Engineer: A tryptophan on this 63-residue minibinder sits against a patch of tyrosine, methionine and valine on its target, BCS-2 from the barnacle Amphibalanus amphitrite.

The target sequence is: MRIQVVLLVALAAVASADEEGGILDSIRNGFNRAGAAFSSLYATYETAPYTVERTVKTDDGETIIYEERNYPGQKWVCTTEIDDEGEEQSKDAFMRLFGYITGDNEGGITIPMTTPVSMVREPLTAEELANQESQSDEDTQEQESEEVHSKYTMCFYINQANQENAPPPTNPEVYIENRPTMTVIASQTGGYMDDEDWVAMADKLKQDATAQGETGVDYSSFYRAGYDSPMKFWNRRNEVWYVKQA

The starting binder is: DDDDLDDQSEKYLQAIDGFSWAGNSLSEIIDFSKEILKAKDINDEARVKVTIEIIILKIIKSQ

Predicted structure:
Amino acid sequence: MRIQVVLLVALAAVASADEEGGILDSIRNGFNRAGAAFSSLYATYETAPYTVERTVKTDDGETIIYEERNYPGQKWVCTTEIDDEGEEQSKDAFMRLFGYITGDNEGGITIPMTTPVSMVREPLTAEELANQESQSDEDTQEQESEEVHSKYTMCFYINQANQENAPPPTNPEVYIENRPTMTVIASQTGGYMDDEDWVAMADKLKQDATAQGETGVDYSSFYRAGYDSPMKFWNRRNEVWYVKQA
Amino acid sequence: DDDDLDDQSEKYLQAIDGFSWAGNSLSEIIDFSKEILKAKDINDEARVKVTIEIIILKIIKSQ
């Protein structure tokens, strides 16, 4: 769908509603200025730094298949859920981190939003699994029916100005990660992503990297990263990353 | 230019954008935006913008 058609359909739907004066004028103002531009589309957001070590392309050299990137060690603010659930985790995790950057920290300061937001689902460690089993011993029925095998971690990159003096979070479920330097392989795709799309993208990167003879990649989990406002329906940047073992 | 956003309403709009950066689906973004509309401290200008966004995202999803 082209942006002009989407905007025209949205305007037609609103215009066919009853006349409401000030609200309709505000809607027209938004669309008259936008074309495709809401305020977030004009904003420049700081991005987690990296260098590109290699670029792997199609045989004709026209299309990038994936990159090898080095992400230098930086602080990220993170939150982790131990469960196998999907969509509810993302909302709650996001709101905890958004709280941190909007004042739930020991200075009450506002920290600028950055890109990307990183997410990874990983299997529990043996220690984490053992700890879950100890907690569930109080109810044998629940232990048998509520086994959890994974954890979900969402992180925001802390902008460069706050790297040295990132304030401690006040929410105990939020923590500062001193993320070590990581080498990753990363691929990009456009469009809007659902969970099946993310998994398919990760599978394709694994297939492409294997075909290229890539070694030292930890395929047990993948990061997903997004960069774009929901209103940017063109040239969207969605990424998956696999970490290479040091 | 009738765009009169206070600081709190600006934060709500930024939260929707950040939620999309978190790699959430259109369905999840629509549901999150509907929850933002329930906030008692969001102003009318922001309510209109979020409502338009929800309509547009539903149209995109139906494609």
């Amino acid at each position: 769908m082209r942006i002009q058609v989407v905007l025209l359909v949205a305007l037609a739907a609103v215009a066919s509603a009853d006349e409401e004066g000030g609200i309709l004028d505000s809607i027209r103002n938004g669309f008259n200025r936008a074309g495709a531009a809401f305020s977030s589309l004009y904003a420049t957001y700081e991005t987690a730094p990296y260098t590109v070590e290699r670029t792997v392309k199609t045989d004709d050299g026209e299309t990038i298949i994936y990159e090898e990137r080095n992400y230098p060690g930086q602080k990220w603010v993170c939150t982790t859920e131990i469960d196998d659930e999907g969509e509810e985790q993302s909302k709650d995790a996001f709101m905890r981190l958004f709280g941190y950057i909007t004042g739930d920290n020991e200075g009450g300061i506002t920290i600028p939003m950055t890109t990307p937001v990183s997410m990874v689902r990983e299997p529990l460690t043996a220690e984490e699994l053992a700890n879950q089993e100890s907690q569930s011993d109080e109810d044998t029925q629940e232990q048998e029916s509520e086994e959890v095998h994974s954890k979900y971690t969402m992180c925001f990159y802390i902008n460069q100005a706050n790297q040295e003096n990132a304030p401690p979070p006040t929410n105990p479920e939020v923590y500062i990660e001193n993320r070590p330097t990581m080498t990753v392989i990363a691929s990009q795709t456009g469009g809007y992503m659902d969970d099946e799309d993310w998994v398919a993208m990760a599978d394709k990167l694994k297939q492409d990297a294997t075909a290229q003879g890539e070694t030292g990649v930890d395929y047990s989990s993948f990061y997903r990263a997004g960069y774009d406002s929901p209103m940017k329906f063109w040239n969207r940047r969605n990424e998956v990353w696999y970490v290479k073992q040091a | 230019d009738d765009d009169d956003l206070d600081d709190q309403s600006e934060k709500y709009l930024q939260a929707i954008d950040g939620f999309s950066w978190a790699g959430n689906s259109l369905s999840e973004i629509i549901d999150f935006s509907k929850e933002i509309l329930k906030a008692k401290d969001i102003n009318d200008e922001a309510r209109v913008k979020v409502t338009i966004e929800i309509i547009i995202l539903k149209i995109i999803k139906s494609q």

Analyst: All the structures and shifts in binding here come from computation, not measurement. Each mutant is compared with the parent sequence, meaning the best binder so far.

Engineer: What does D to H at position 1 do? That loop aspartate has no lasting contact with the target.

Analyst: Predicted affinity holds level, so the parent sequence stays. Histidine finds no steady partner either.

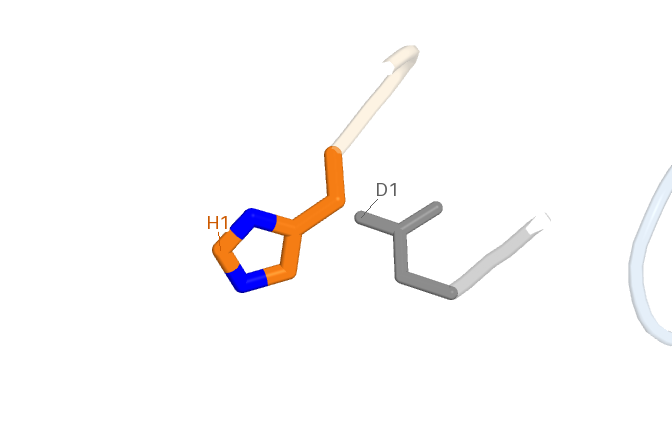
D to H at position 1, overlaid with the old side chain gray and the new one orange; target residues, blue in close-ups, are too distant to appear. In every panel, a dashed line is a polar contact in that particular model; a bond that most other predictions lack is treated as absent in the text.

Engineer: And E to R at position 28? This helix 2 glutamate lies against the target's E87, another negative charge.

Analyst: Predicted affinity rises, and this mutant becomes the parent sequence. Arginine forms salt bridges with the target's E87 and D195, so attraction probably replaces repulsion.

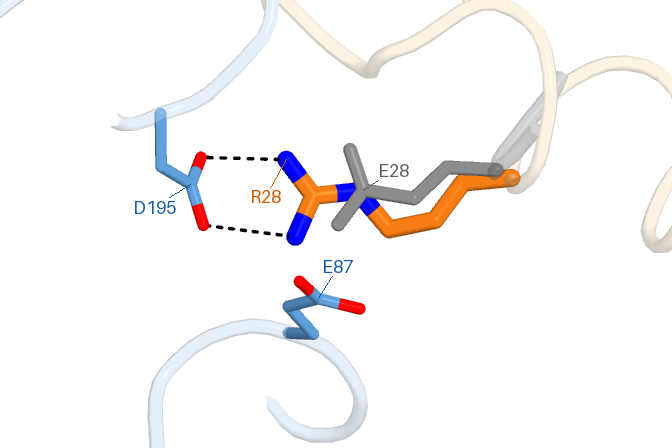
E to R at position 28, with target residues E87 and D195.

Engineer: What about D to E at position 17, in helix 1, where aspartate rests on the target's S229?

Analyst: Predicted affinity hardly moves, and aspartate stays. Glutamate hydrogen-bonds to the target's S40 and S229, with no evident benefit.

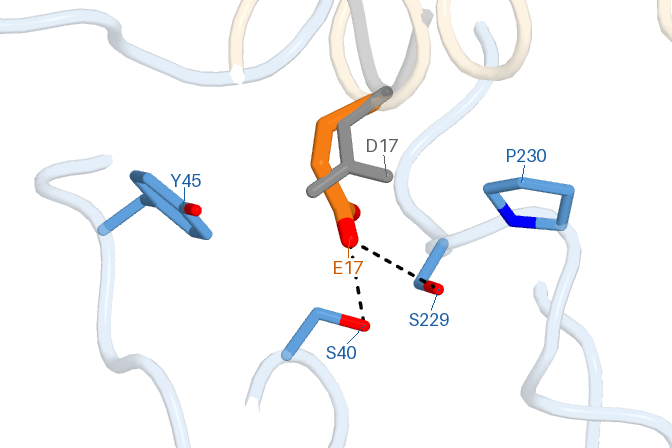
D to E at position 17, with target residues S40, Y45, S229 and P230.

Engineer: In the same helix, take Q to L at position 14. The glutamine touches the target's F98.

Analyst: There is a rise in predicted affinity, and the change is carried forward. Leucine keeps that contact and adds the target's M113, although the binder's W21 and R28 lose some packing. A nonpolar side chain likely suits these greasy neighbours better than an amide.

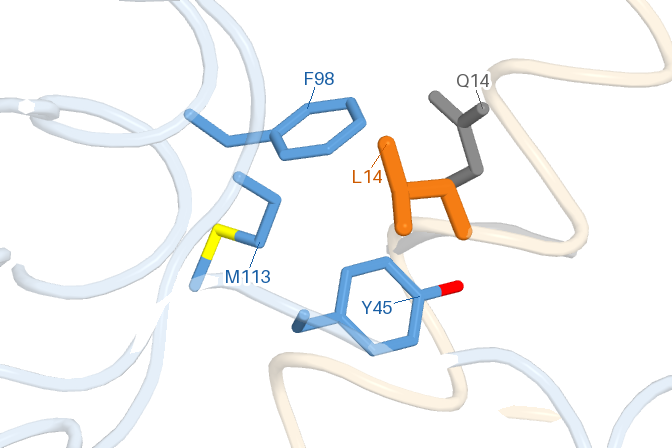
Q to L at position 14, with target residues Y45, F98 and M113.

Engineer: How does A to I at position 22 fare? The alanine ends helix 1, against the target's V117 and M154.

Analyst: Predicted affinity falls sharply, so alanine remains. Isoleucine also reaches the target's F94 and M119, but the binder's W21 loses a hydrogen bond to the backbone of target D228. The branched side chain may crowd a tight space and disturb its neighbour.

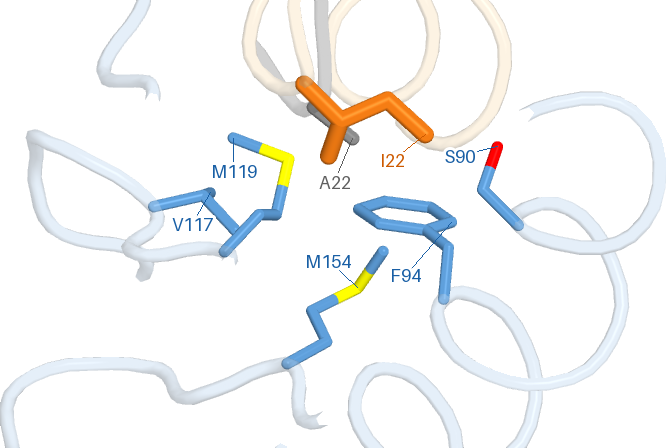
A to I at position 22, with target residues F94, V117, M119 and M154.

Engineer: Then W to I at position 21? This helix 1 tryptophan contacts the target's Y45, M113, T115, V117, Y227 and D228, and hydrogen-bonds to the target backbone at G226, Y227 and D228.

Analyst: Predicted affinity rises steeply, giving a new parent sequence. Isoleucine keeps the same packing partners without those hydrogen bonds, and the binder's D17 gains one to the target's Y45. A smaller hydrophobic side chain plausibly fits this patch with less strain.

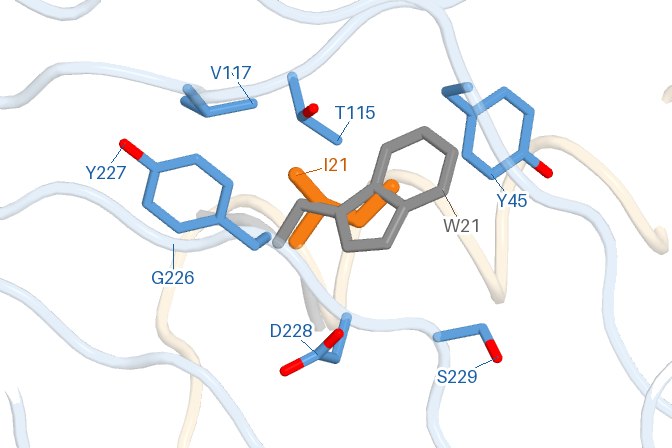
W to I at position 21, with target residues Y45, T115, V117, G226, Y227 and D228.

Engineer: What happens with K to R at position 61, a helix 3 lysine with no regular partner on the target?

Analyst: Predicted affinity is essentially unchanged, and lysine stays. Arginine keeps the charge and likewise remains out of steady contact.

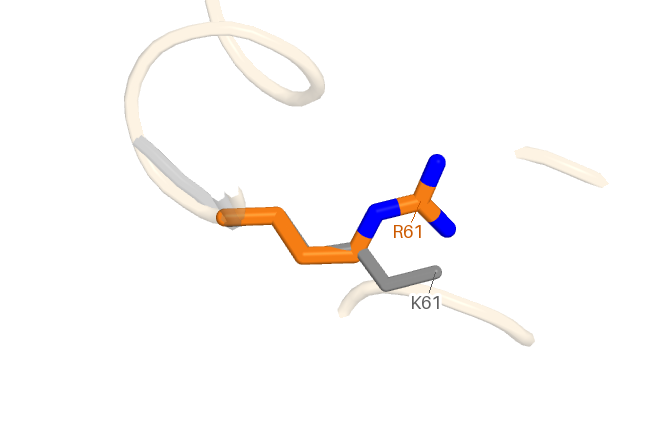
K to R at position 61, overlaid, with no target residue near enough to draw.

Engineer: Consider D to N at position 17. The aspartate now hydrogen-bonds to the target's Y45 and leans on its S229.

Analyst: The mutant matches the parent sequence in predicted affinity and is not adopted. Asparagine preserves both contacts and adds the target's L41. With aspartate, glutamate and asparagine all tolerated, the negative charge seems dispensable.

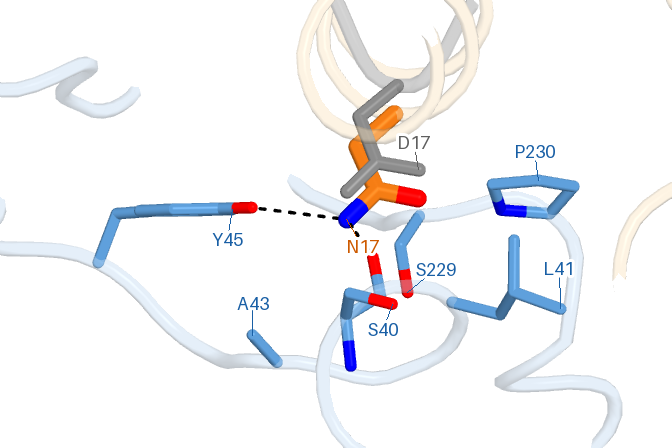
D to N at position 17, with target residues including L41, Y45 and S229.

Engineer: What of the reversal, R to E at position 28? The arginine currently has a salt bridge to the target's D195.

Analyst: Predicted affinity stays about level, and arginine is retained. Glutamate again sits by the target's like-charged E87, while the binder's I16 meets target P230 and its S20 hydrogen-bonds to target R236. Those gains may compensate, and arginine's earlier advantage seems to depend on the surrounding sequence.

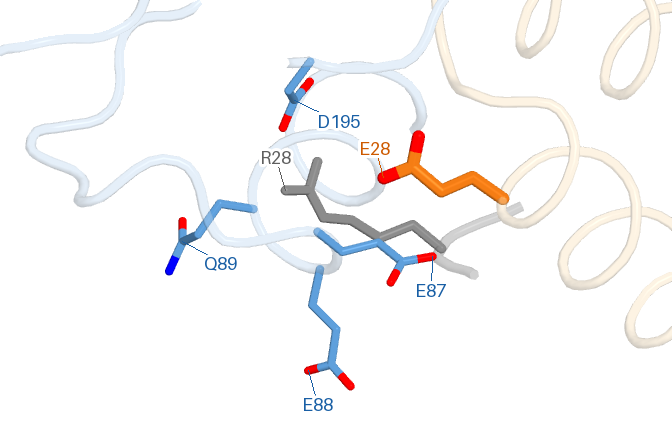
R to E at position 28, with target residues E87, E88, Q89 and D195.

Engineer: In helix 3, how about I to D at position 60? The isoleucine lies against the target's Y192 and F233.

Analyst: Predicted affinity falls a long way, so isoleucine stays. The mutant cannot be placed reliably on the target, which leaves its contacts unknown. A short, charged side chain is presumably a poor partner for those aromatic rings.

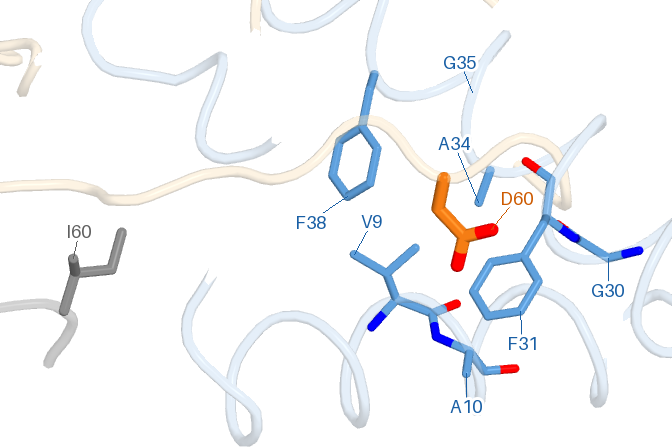
I to D at position 60, laid onto the parent's pose, with target residues including V9, F31, A34 and F38.

Engineer: And F to I at position 19? That helix 1 phenylalanine meets the target's K91 and F94.

Analyst: This time predicted affinity falls, and the change is dropped. Isoleucine still touches target F94 but loses K91, and new contacts elsewhere do not make up the difference. The broad ring probably spans this surface better.

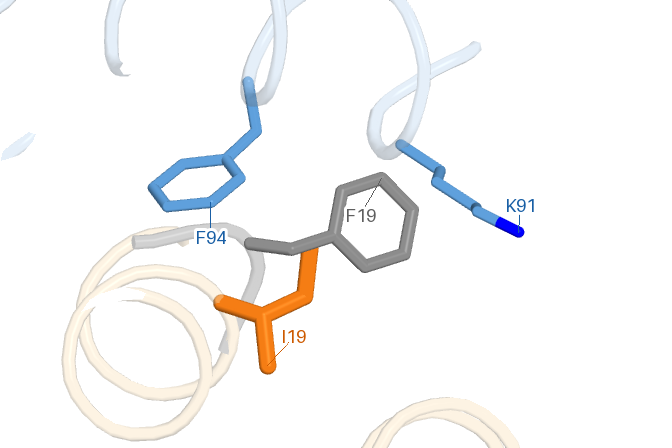
F to I at position 19, with target residues K91 and F94.

Engineer: What comes of Q to Y at position 63? The terminal glutamine only grazes the target's R2.

Analyst: No real difference in predicted affinity, so glutamine remains. Tyrosine settles on nothing, suggesting that this tail contributes little.

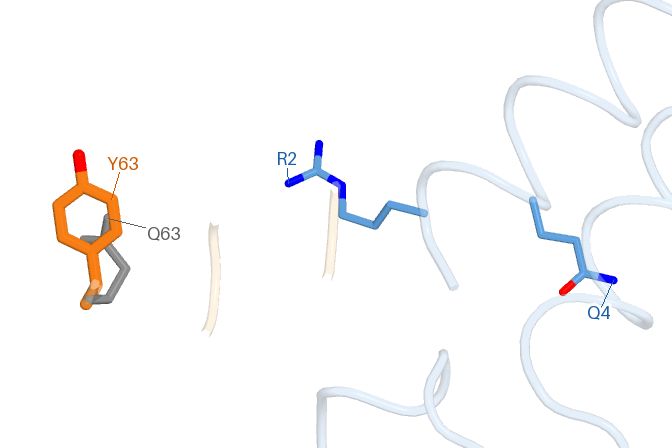
Q to Y at position 63, with target residues R2 and Q4.

Engineer: Take E to R at position 53, where the helix 3 glutamate rests against the target's M231.

Analyst: Predicted affinity holds steady, and the parent sequence stands. Arginine keeps that contact and hydrogen-bonds to target S40, while the binder shifts and picks up the target's R33, A36 and A37. Either charge appears acceptable, and the added contacts bring no clear gain.

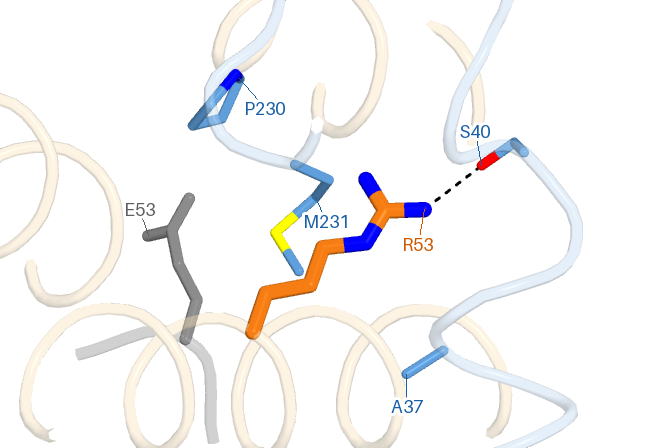
E to R at position 53, with target residues A37, S40, P230 and M231.

Engineer: One turn along, what about L to P at position 57? The leucine touches the target's P230.

Analyst: A large fall in predicted affinity keeps leucine in place. No trustworthy bound arrangement emerges for this mutant. Proline lacks the backbone amide hydrogen that a helix relies on, so it likely distorts helix 3 as well as removing leucine's contact.

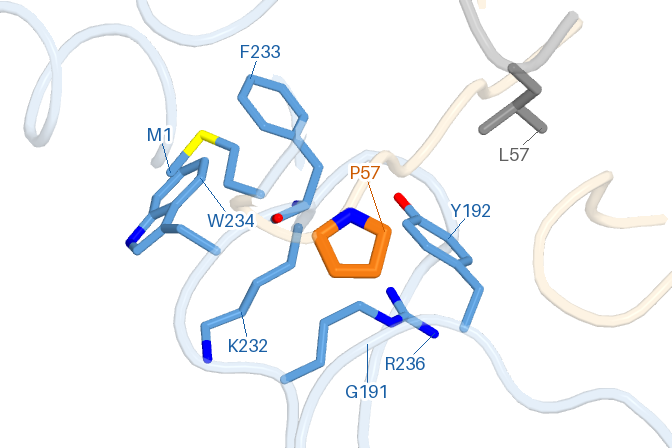
L to P at position 57, laid onto the parent's pose, with target residues including Y192, F233, W234 and R236.

Engineer: Back in helix 1, how does G to N at position 18 do? The glycine just brushes the target's F94 and M113.

Analyst: Predicted affinity falls heavily, and glycine stays. Asparagine presses against the target's F94, F98 and M113, while the binder's L14 and D17 both lose target Y45. Burying a polar amide in a tight, oily space is the likely cost.

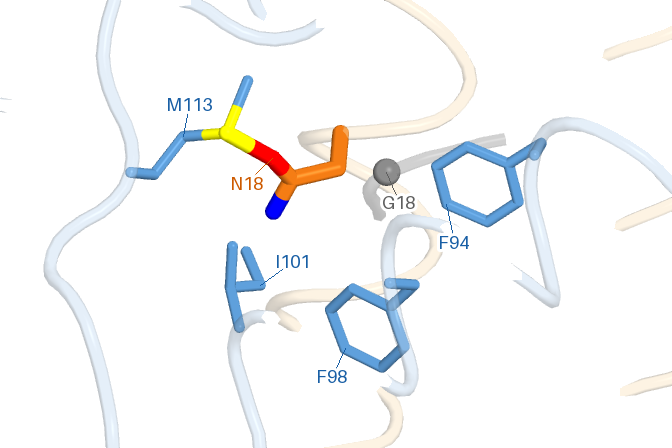
G to N at position 18, with target residues F94, F98, I101 and M113.

Engineer: And G to F at position 18, replacing the same glycine beside the target's F94 and M113?

Analyst: Predicted affinity falls here too, though less severely, and glycine is kept. The ring contacts the target's F94, I101, M113, V117 and F156, but binder L14 and D17 again lose target Y45, and binder I21 loses target M113. Nonpolar bulk seems easier to accommodate than an amide, yet both appear to displace their neighbours.

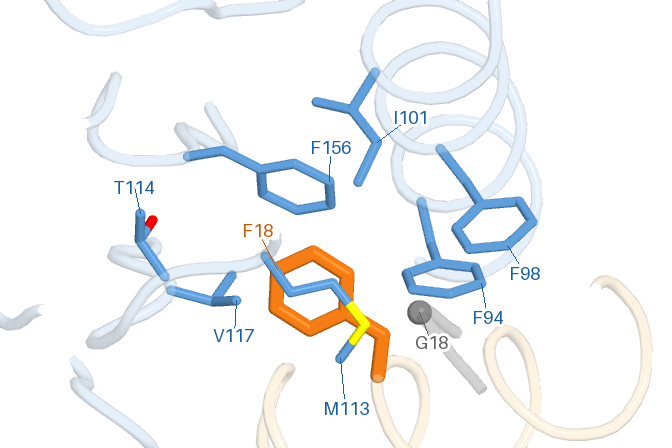
G to F at position 18, with target residues including F94, I101, M113, V117 and F156.

Engineer: What does I to M at position 21 do? The isoleucine sits among the target's Y45, M113, T115, V117, Y227 and D228.

Analyst: It leaves predicted affinity much the same, so isoleucine stays. Methionine reaches the same partners, though the binder shifts, its A22 losing target V117 and its F32 losing target K91. This fits a patch that prefers medium-sized nonpolar side chains to tryptophan.

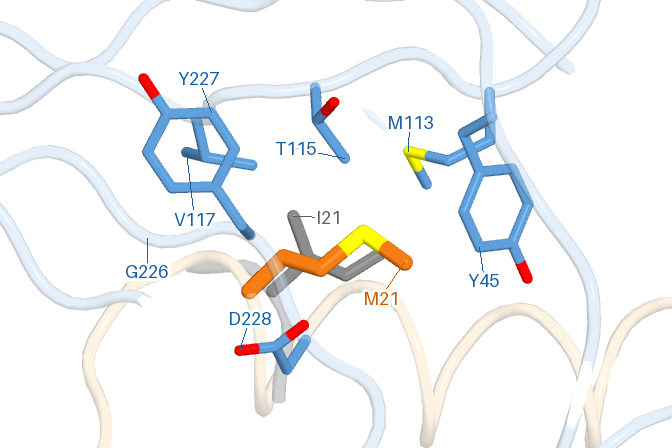
I to M at position 21, with target residues including Y45, M113, V117 and Y227.

Engineer: How about I to K at position 60, the isoleucine next to the target's Y192 and F233?

Analyst: Predicted affinity falls, and the parent sequence is unchanged. Lysine still touches both rings, in a shifted pose. Its long carbon chain may partly substitute for isoleucine, which would explain a milder loss than with aspartate, but neither charge seems welcome.

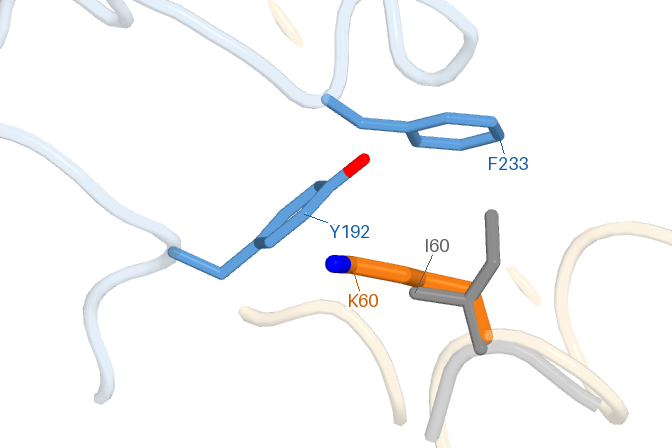
I to K at position 60, overlaid, with target residues Y192 and F233.

Engineer: Which design comes out best overall?

Analyst: The one combining Q to L at position 14, W to I at position 21 and E to R at position 28. Its predicted affinity is far above the starting binder's, and its interface is modelled with confidence.

Its sequence is: DDDDLDDQSEKYLLAIDGFSIAGNSLSRIIDFSKEILKAKDINDEARVKVTIEIIILKIIKSQ

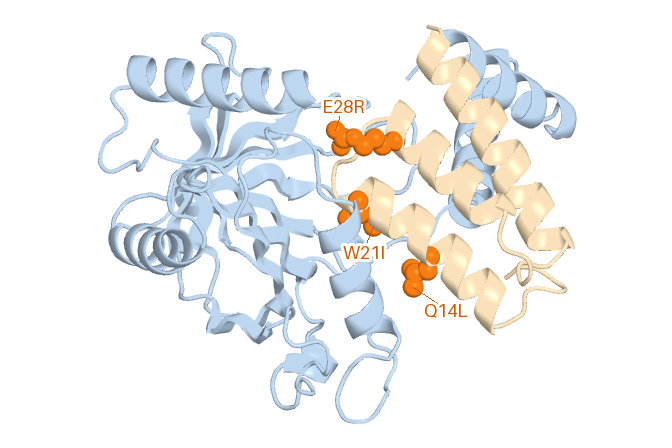
The whole final complex, with the target pale blue, the binder pale orange and side chains that differ from the start as orange spheres.

Engineer: So what does this target want from a binder?

Analyst: The predictions favor a closely fitted, nonpolar face on helix 1. That means isoleucine or methionine at position 21 against the target's Y45, V117 and Y227, leucine at 14 beside its F98 and M113, and phenylalanine at 19 across its K91 and F94. Binder positions 18 and 22 do best as glycine and alanine, even though larger residues touch more of the target.

On helix 3, they favor leucine at 57 by the target's P230 and isoleucine at 60 by its Y192 and F233. Arginine at 28 complements the target's acidic E87 and D195, though its benefit varies with context. The binder's ends and positions 17, 53 and 61 tolerate the changes tried. The things to avoid are tryptophan at 21, added bulk at 18 or 22, losing the ring at 19, proline at 57 and either charge at 60.